Student: How does a nanobody grip a patch that is mostly nonpolar, yet has charged side chains and exposed backbone mixed in? The target is the sulfurtransferase TusA from Alphaproteobacteria.

Target sequence: MKADLEIDAIGLLCPLPVLRLRKRIQALEPGQVACLRADDPAAVVDVPHYCNESGNGFIEMQEADGHMAFYVRKA

Starting nanobody: EVQLVESGGGLVQPGGSLRLSCTASGMISNIFAMGWYRQAPGNQRELAATITSSGGTIYADSVKGRFTISRDKNTVYLQMNSLKPEDTAVYYCHLILRPGEYKVNLYWGQGTQVTVSS

Computed backbone of the complex, before any changes:
């Protein structure tokens, strides 16, 4: 899957990956896609939770080499 | 109408084992992830283990090699071996559903106590 914005949060621990996503996704127009790359285990719940609270769309999580890639659609 | 029923908690000596289970019932369709958070008194809740719909497993560093998560349909299991006093906590089942495109619903159980003590 391709994204309009790539956000590197590998090596960051809760709450930093979601905080970075929240800050960076503001630059996107509605309908555009951000990809957050994180290796903190908590992100598997934190990112869907953020999407639910923010109104942004949760697209999917892909397993990548040594990390997770979360695709989020800007509302 | 989605319910999570946890079982398997209890009191065990250091080095012992317990197996937690959690069954999701109700309108269960597209499961994204099921797993376990834990919270010790005075501490923040932390993820212990999660299994995704693809079968991928995710563990906190503090439990790797000792805990094993598995899933059979709507039931998730956590096999906890080599238990330590630091594992003492309330363990909460969590469930993440995909009810539709771009949507997620999150659910938590009531919790089951695990106490590791001499």
């Amino acid at each position: 899957m391709k994204a309009d914005l790539e956000i590197d949060a590998i090596g960051l621990l809760c709450p930093l990956p979601v905080l970075r996503l929240r800050k960076r996704i503001q630059a996107l127009e509605p309908g555009q896609v951000a990809c957050l790359r994180a290796d903190d285990p908590a992100a598997v719940v934190d990112v869907p939770h953020y999407c639910n609270e923010s109104g942004n769309g949760f697209i999917e999580m892909q397993e990548a080499d040594g990390h997770m890639a979360f695709y989020v659609r800007k509302a | 109408e989605v319910q999570l029923v946890e079982s398997g908690g209890g009191l065990v000596q250091p080095g012992g084992s317990l197996r937690l289970s959690c069954t999701a019932s109700g309108m269960i369709s597209n499961i994204f992830a099921m797993g376990w958070y834990r919270q010790a008194p005075g501490n923040q809740r932390e993820l212990a283990a999660t299994i995704t719909s693809s079968g991928g497993t995710i563990y906190a560093d503090s439990v790797k090699g000792r805990f094993t998560i598995s899933r059979d349909k709507n039931t998730v299991y956590l096999q906890m071996n080599s238990l330590k006093p630091e594992d003492t906590a309330v363990y909460y089942c969590h469930l993440i559903l995909r009810p539709g495109e771009y949507k997620v619903n999150l659910y938590w159980g009531q919790g089951t106590q695990v106490t590791v003590s001499s």

Tutor: It has to cover the greasy parts without stranding polar groups away from water. Here the target's P41, V44, V45, P48, H49 and N52 lie in helices, while its F58, I59, M61 and R73 lie in strands. The binder starts with framework and CDR2 residues against the helical part, and CDR3 reaching across both parts. Numbering runs sequentially along each chain, with no antibody scheme. Every structure and outcome here is computed, and nothing is measured.

Student: Each step alters the binder and is compared with the running best, initially the starting design. What does V104I in CDR3 do?

Tutor: It scores far below the start. Isoleucine still rests against the target's P48 and F58, but the binder's Y102 loses its backbone hydrogen bond to F58. Binder F32 also lets go of target M61, and binder I96 of target P48. The extra carbon may push the neighboring contacts out of place.

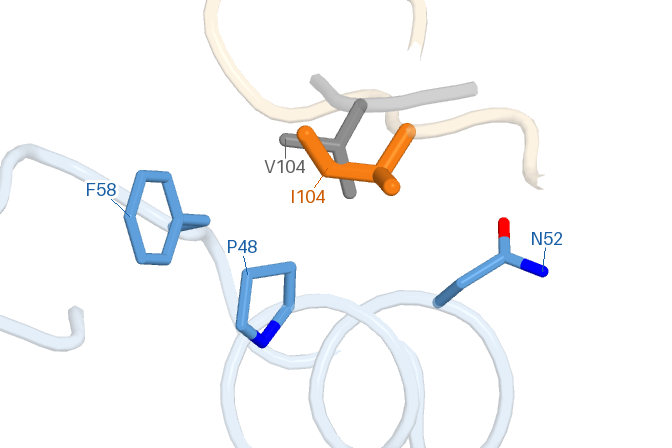
V104I is shown beside target P48, N52 and F58, with the old side chain gray, the new one orange and target residues blue. These views use one predicted model apiece and draw its polar contacts as dashes; the text goes by what most predictions agree on, which may be fewer bonds.

Student: And P99T, in the same loop?

Tutor: That scores above the start and becomes the running best. Neither residue keeps up contact with the target, so the effect is presumably indirect. Binder Y102 now leans on target F58, and binder I58 reaches target M61. Removing proline's backbone constraint may let the loop settle differently.

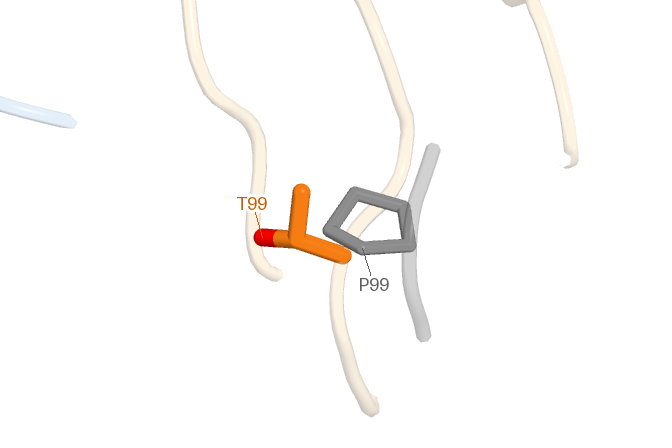
P99T is shown with no target residue near enough to draw.

Student: What about V104I now that T99 is in place?

Tutor: Again a much weaker binder is expected. Isoleucine adds target N52 to its contacts, and binder L106 gains target P48, but binder R98 and Y102 both stop packing against target F58. On both backgrounds, a larger residue here appears to disturb how CDR3 meets the strand.

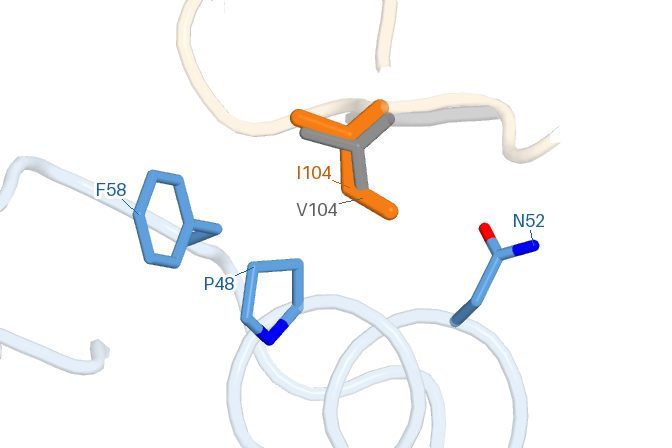
V104I appears with target P48, N52 and F58.

Student: How does F32V+I96L+Y102P fare?

Tutor: Far below the running best, and the prediction cannot place it reliably on the target. In CDR1, F32 had covered target F58 and M61, while in CDR3, I96 lay on target V45 and P48. Binder Y102 had spanned target G57, F58, I59 and R73. Proline has no backbone NH to donate, which could spoil the pairing with F58, but the blame cannot be divided among these swaps.

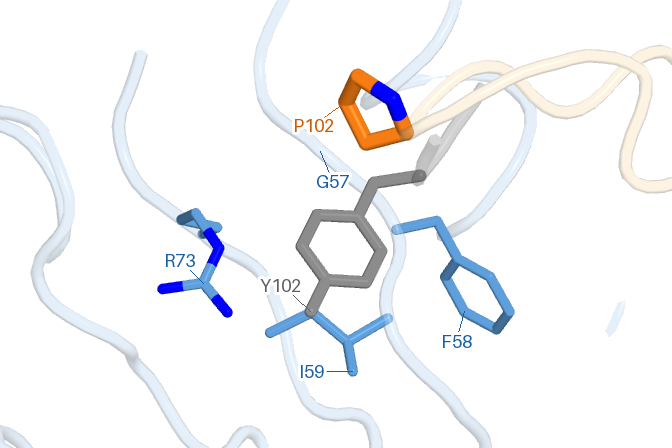
Y102P is drawn with target G57, F58, I59 and R73.

Student: What comes of T52L+S53G+G56S in CDR2?

Tutor: It is expected to be a stronger binder, and all three swaps carry forward. Binder T52 only grazed target M61, whereas leucine lies against target E63. Binder G56 hardly reached E63, and serine gives that carboxylate a hydrogen bond. Position 53 stays off the target. Elsewhere, binder F32 gains target P48, while binder I58 leaves M61 and R98 loses its hydrogen bond to the target F58 backbone. Better engagement of E63 is a plausible cause, though no single swap can take the credit.

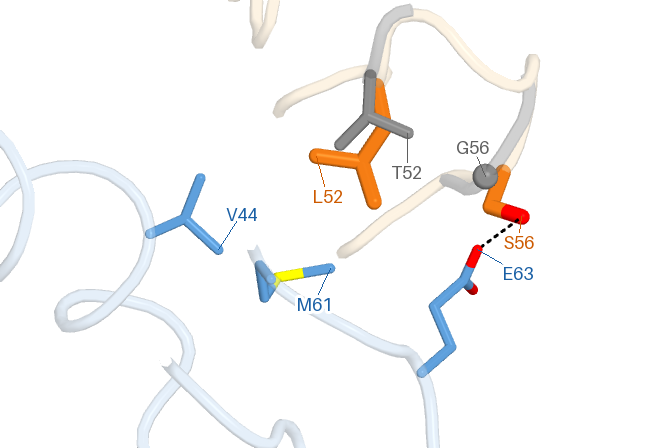
T52L and G56S are shown near target V44, M61 and E63.

Student: And A33L+Y59F+R98G?

Tutor: This scores well below the running best. Leucine in CDR1 makes fuller contact with target V44, but binder T50 loses V44 and binder W108 loses target V45. Binder position 59, in CDR2, just brushes target P41 either way. Glycine gives up R98's contact with target F58 and its hydrogen bond to the target I59 backbone. Crowding near V44 or the gap beside F58 could each contribute.

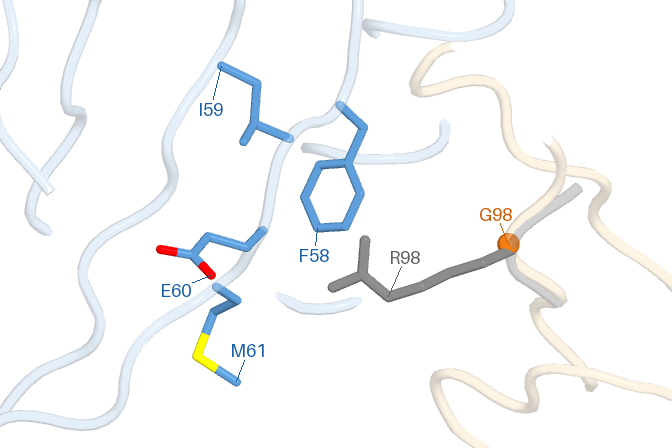
R98G is shown alongside target F58, I59, E60 and M61.

Student: What happens with R98Y+Y102G+L106R, all in CDR3?

Tutor: A far weaker binder is expected, with no trustworthy placement on the target. The swaps replace R98 beside target F58, strip away the ring that lay over target G57, I59 and R73, and put a charge where leucine met target H49 and N52. Any of these might matter, and this step cannot separate them.

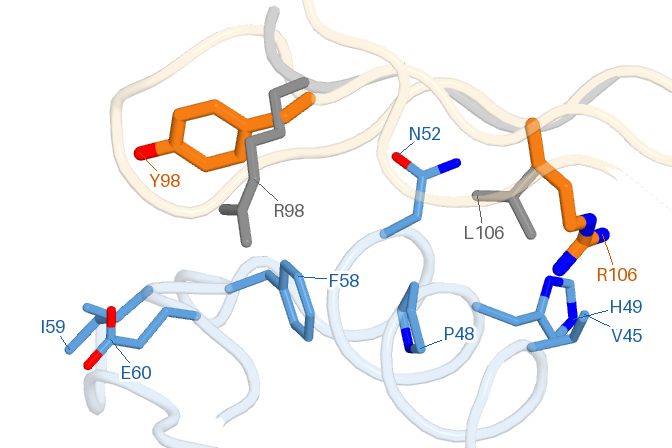
L106R and R98Y are laid onto the earlier design's pose, with target V45, P48, H49, N52, F58, I59 and E60.

Student: How about F32M+L52F+S56G?

Tutor: It scores far below the running best. Binder F32 touched target P48, F58 and M61, and methionine keeps only F58. The new ring at binder position 52 meets M61 instead of target E63, and glycine forfeits the serine's hydrogen bond to E63. Binder I96 also comes off target V45 and P48. There are gains, including binder I58 on target M68, but they apparently do not make up for the combined losses.

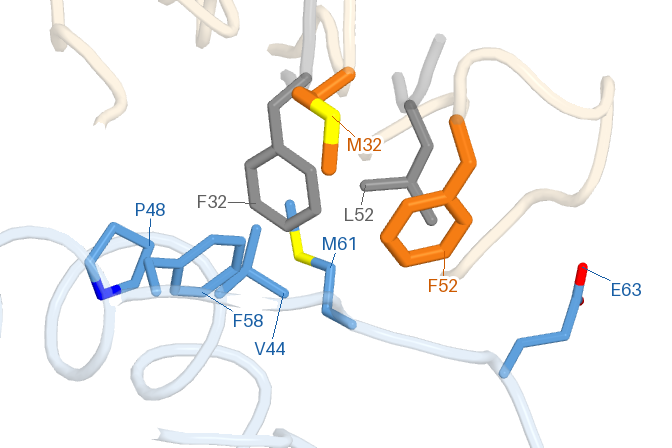
F32M and L52F appear with target V44, P48, F58, M61 and E63.

Student: What does R98H do by itself?

Tutor: It scores about level, so the running best keeps arginine. Histidine still lies against target F58 but makes no hydrogen bond to the target I59 backbone. That suggests the bond adds little, or that the ring compensates for it.

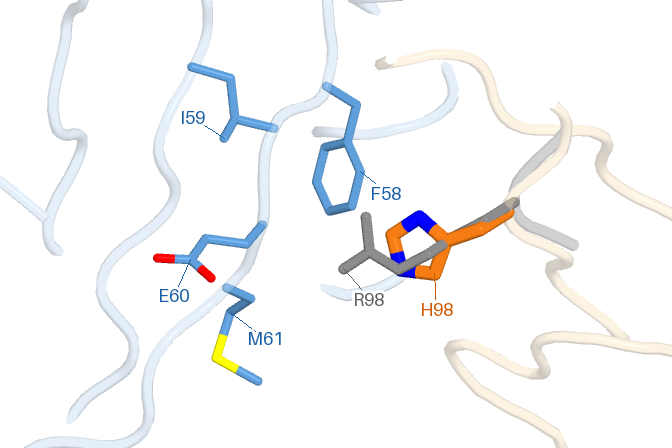
R98H is drawn with target F58, I59, E60 and M61.

Student: And I58K in CDR2?

Tutor: A stronger binder is expected, and this becomes the running best. Isoleucine touched target P41. Lysine keeps that contact, adds target M68 and forms a salt bridge with target E63. Binder L47 also gains target A42, and binder L52 gains target V44. Lysine probably suits the spot because its hydrocarbon stem can lie on nonpolar residues while its charged tip reaches the acid.

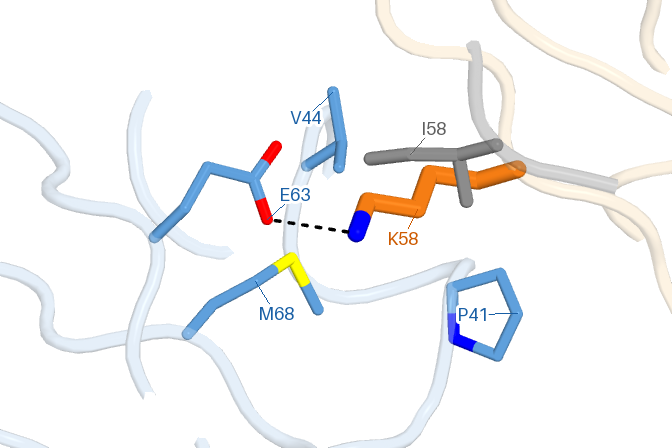
I58K is shown among target P41, V44, E63 and M68.

Student: What about L52Y in that loop?

Tutor: It falls far below the running best, and its position on the target becomes uncertain. By now, leucine sits against target V44 and M61. A rigid ring with a hydroxyl may be too large or too polar for that space, though without a dependable structure this is only an inference.

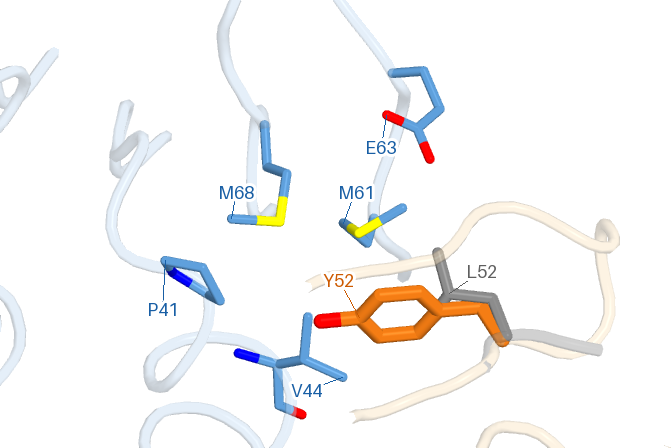
L52Y is overlaid on the earlier design's pose, with target P41, V44, M61, E63 and M68.

Student: How does R98F compare?

Tutor: It scores much the same and is not kept. Phenylalanine holds on to target F58 without the hydrogen bond to target I59, and binder Y102 loses its side-chain contact with F58. As with histidine, covering F58 seems sufficient without arginine's positive charge.

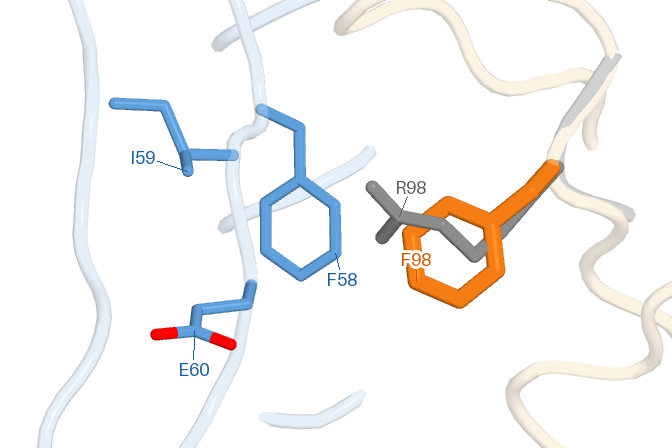
R98F appears beside target F58, I59 and E60.

Student: And Y102H?

Tutor: Predicted binding is essentially unchanged, so tyrosine stays. Histidine covers the same target residues, G57, F58, I59 and R73, and preserves the backbone pairing with F58. It adds a hydrogen bond to R73 with no clear benefit, perhaps because that arginine is already well served by water.

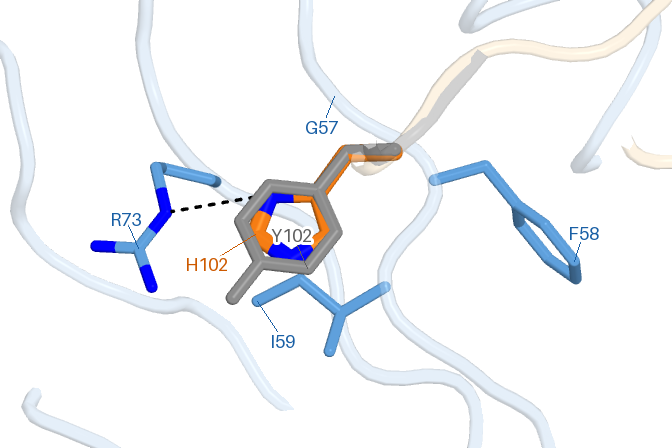
Y102H is drawn with target G57, F58, I59 and R73.

Student: What does L106Q do in CDR3?

Tutor: It is expected to be a much weaker binder. Leucine lay against target H49 and N52, while glutamine retains only H49, and binder W108 loses target V45. Although H49 and N52 are polar, they seem to offer a surface better matched by a branched nonpolar side chain than by an amide.

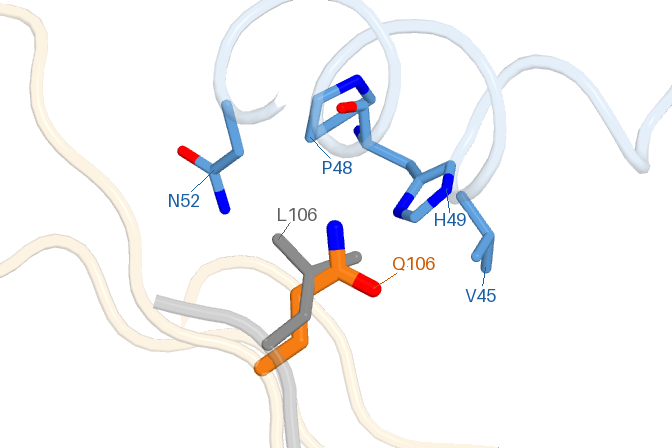
L106Q is shown with target V45, P48, H49 and N52.

Student: And V104A?

Tutor: That scores about even with the running best, which keeps valine. Alanine gives up the contacts with target P48 and F58, and binder F32 loses P48 too. The hydrogen bond from this position's backbone to target N52 survives. Set beside the isoleucine results, this suggests that spare room is tolerated here far better than extra bulk.

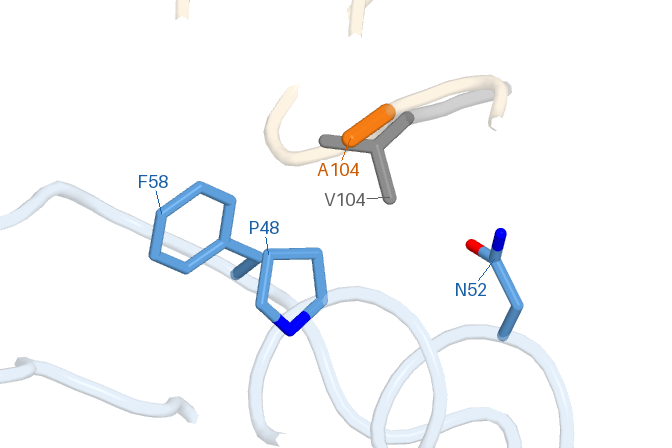
V104A appears with target P48, N52 and F58.

Student: What about L52I?

Tutor: There is no real change in the score, and leucine stays. Isoleucine touches the same target residues, V44 and M61. Either branching pattern seems to fit when the side chain is aliphatic and of this size.

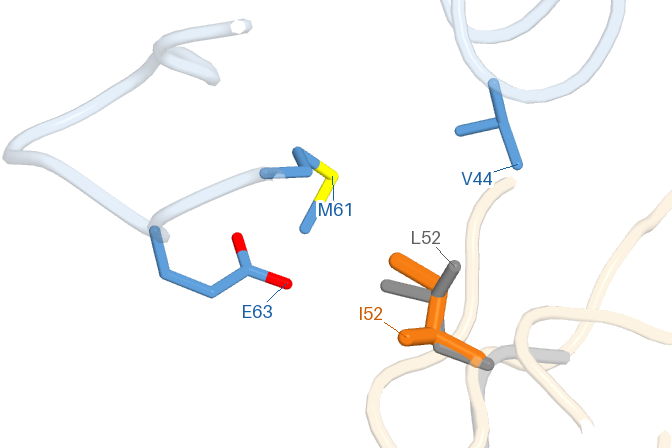
L52I is drawn near target V44, M61 and E63.

Student: And N105K in CDR3?

Tutor: It scores on a par with the running best and is not adopted. The binder's asparagine only skims target N52, and lysine makes no lasting contact, so the position probably contributes little.

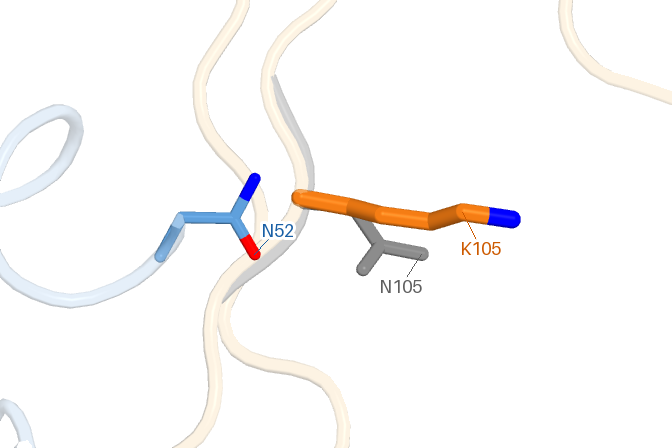
N105K is shown with target N52.

Student: Which design comes out on top overall?

Tutor: The one carrying T52L+S53G+G56S+I58K+P99T. It scores far above the start, and its interface is predicted with confidence.

Final sequence: EVQLVESGGGLVQPGGSLRLSCTASGMISNIFAMGWYRQAPGNQRELAATILGSGSTKYADSVKGRFTISRDKNTVYLQMNSLKPEDTAVYYCHLILRTGEYKVNLYWGQGTQVTVSS

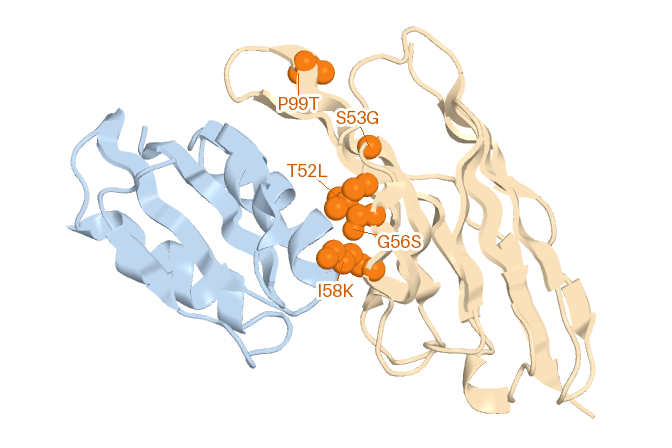
The whole final complex has the target in pale blue, the binder in pale orange and the side chains that differ from the start as orange spheres.

Student: So what does this target want from a binder?

Tutor: The predictions favor a nonpolar center with polar partners at its edge. Binder F32 spans target V44, P48, F58 and M61, while binder Y37, H94, I96 and W108 surround target V45, and L47 covers target P41 and A42. None of those binder residues is swapped alone, so their individual importance is unsettled.

In CDR2, the predictions favor leucine or isoleucine at 52 against target V44 and M61, and lysine at 58 to pair with target E63. Serine at 56 also bonds to E63, though its benefit is not isolated.

In CDR3, they favor a side chain at 98 that covers target F58, whether arginine, histidine or phenylalanine, and threonine over proline at 99. Tyrosine or histidine serves at 102, with its backbone paired to target F58. Position 104 is best kept to valine or alanine, and 106 to leucine against target H49 and N52. The predictions argue against extra bulk at binder position 104, tyrosine at 52 and glutamine at 106.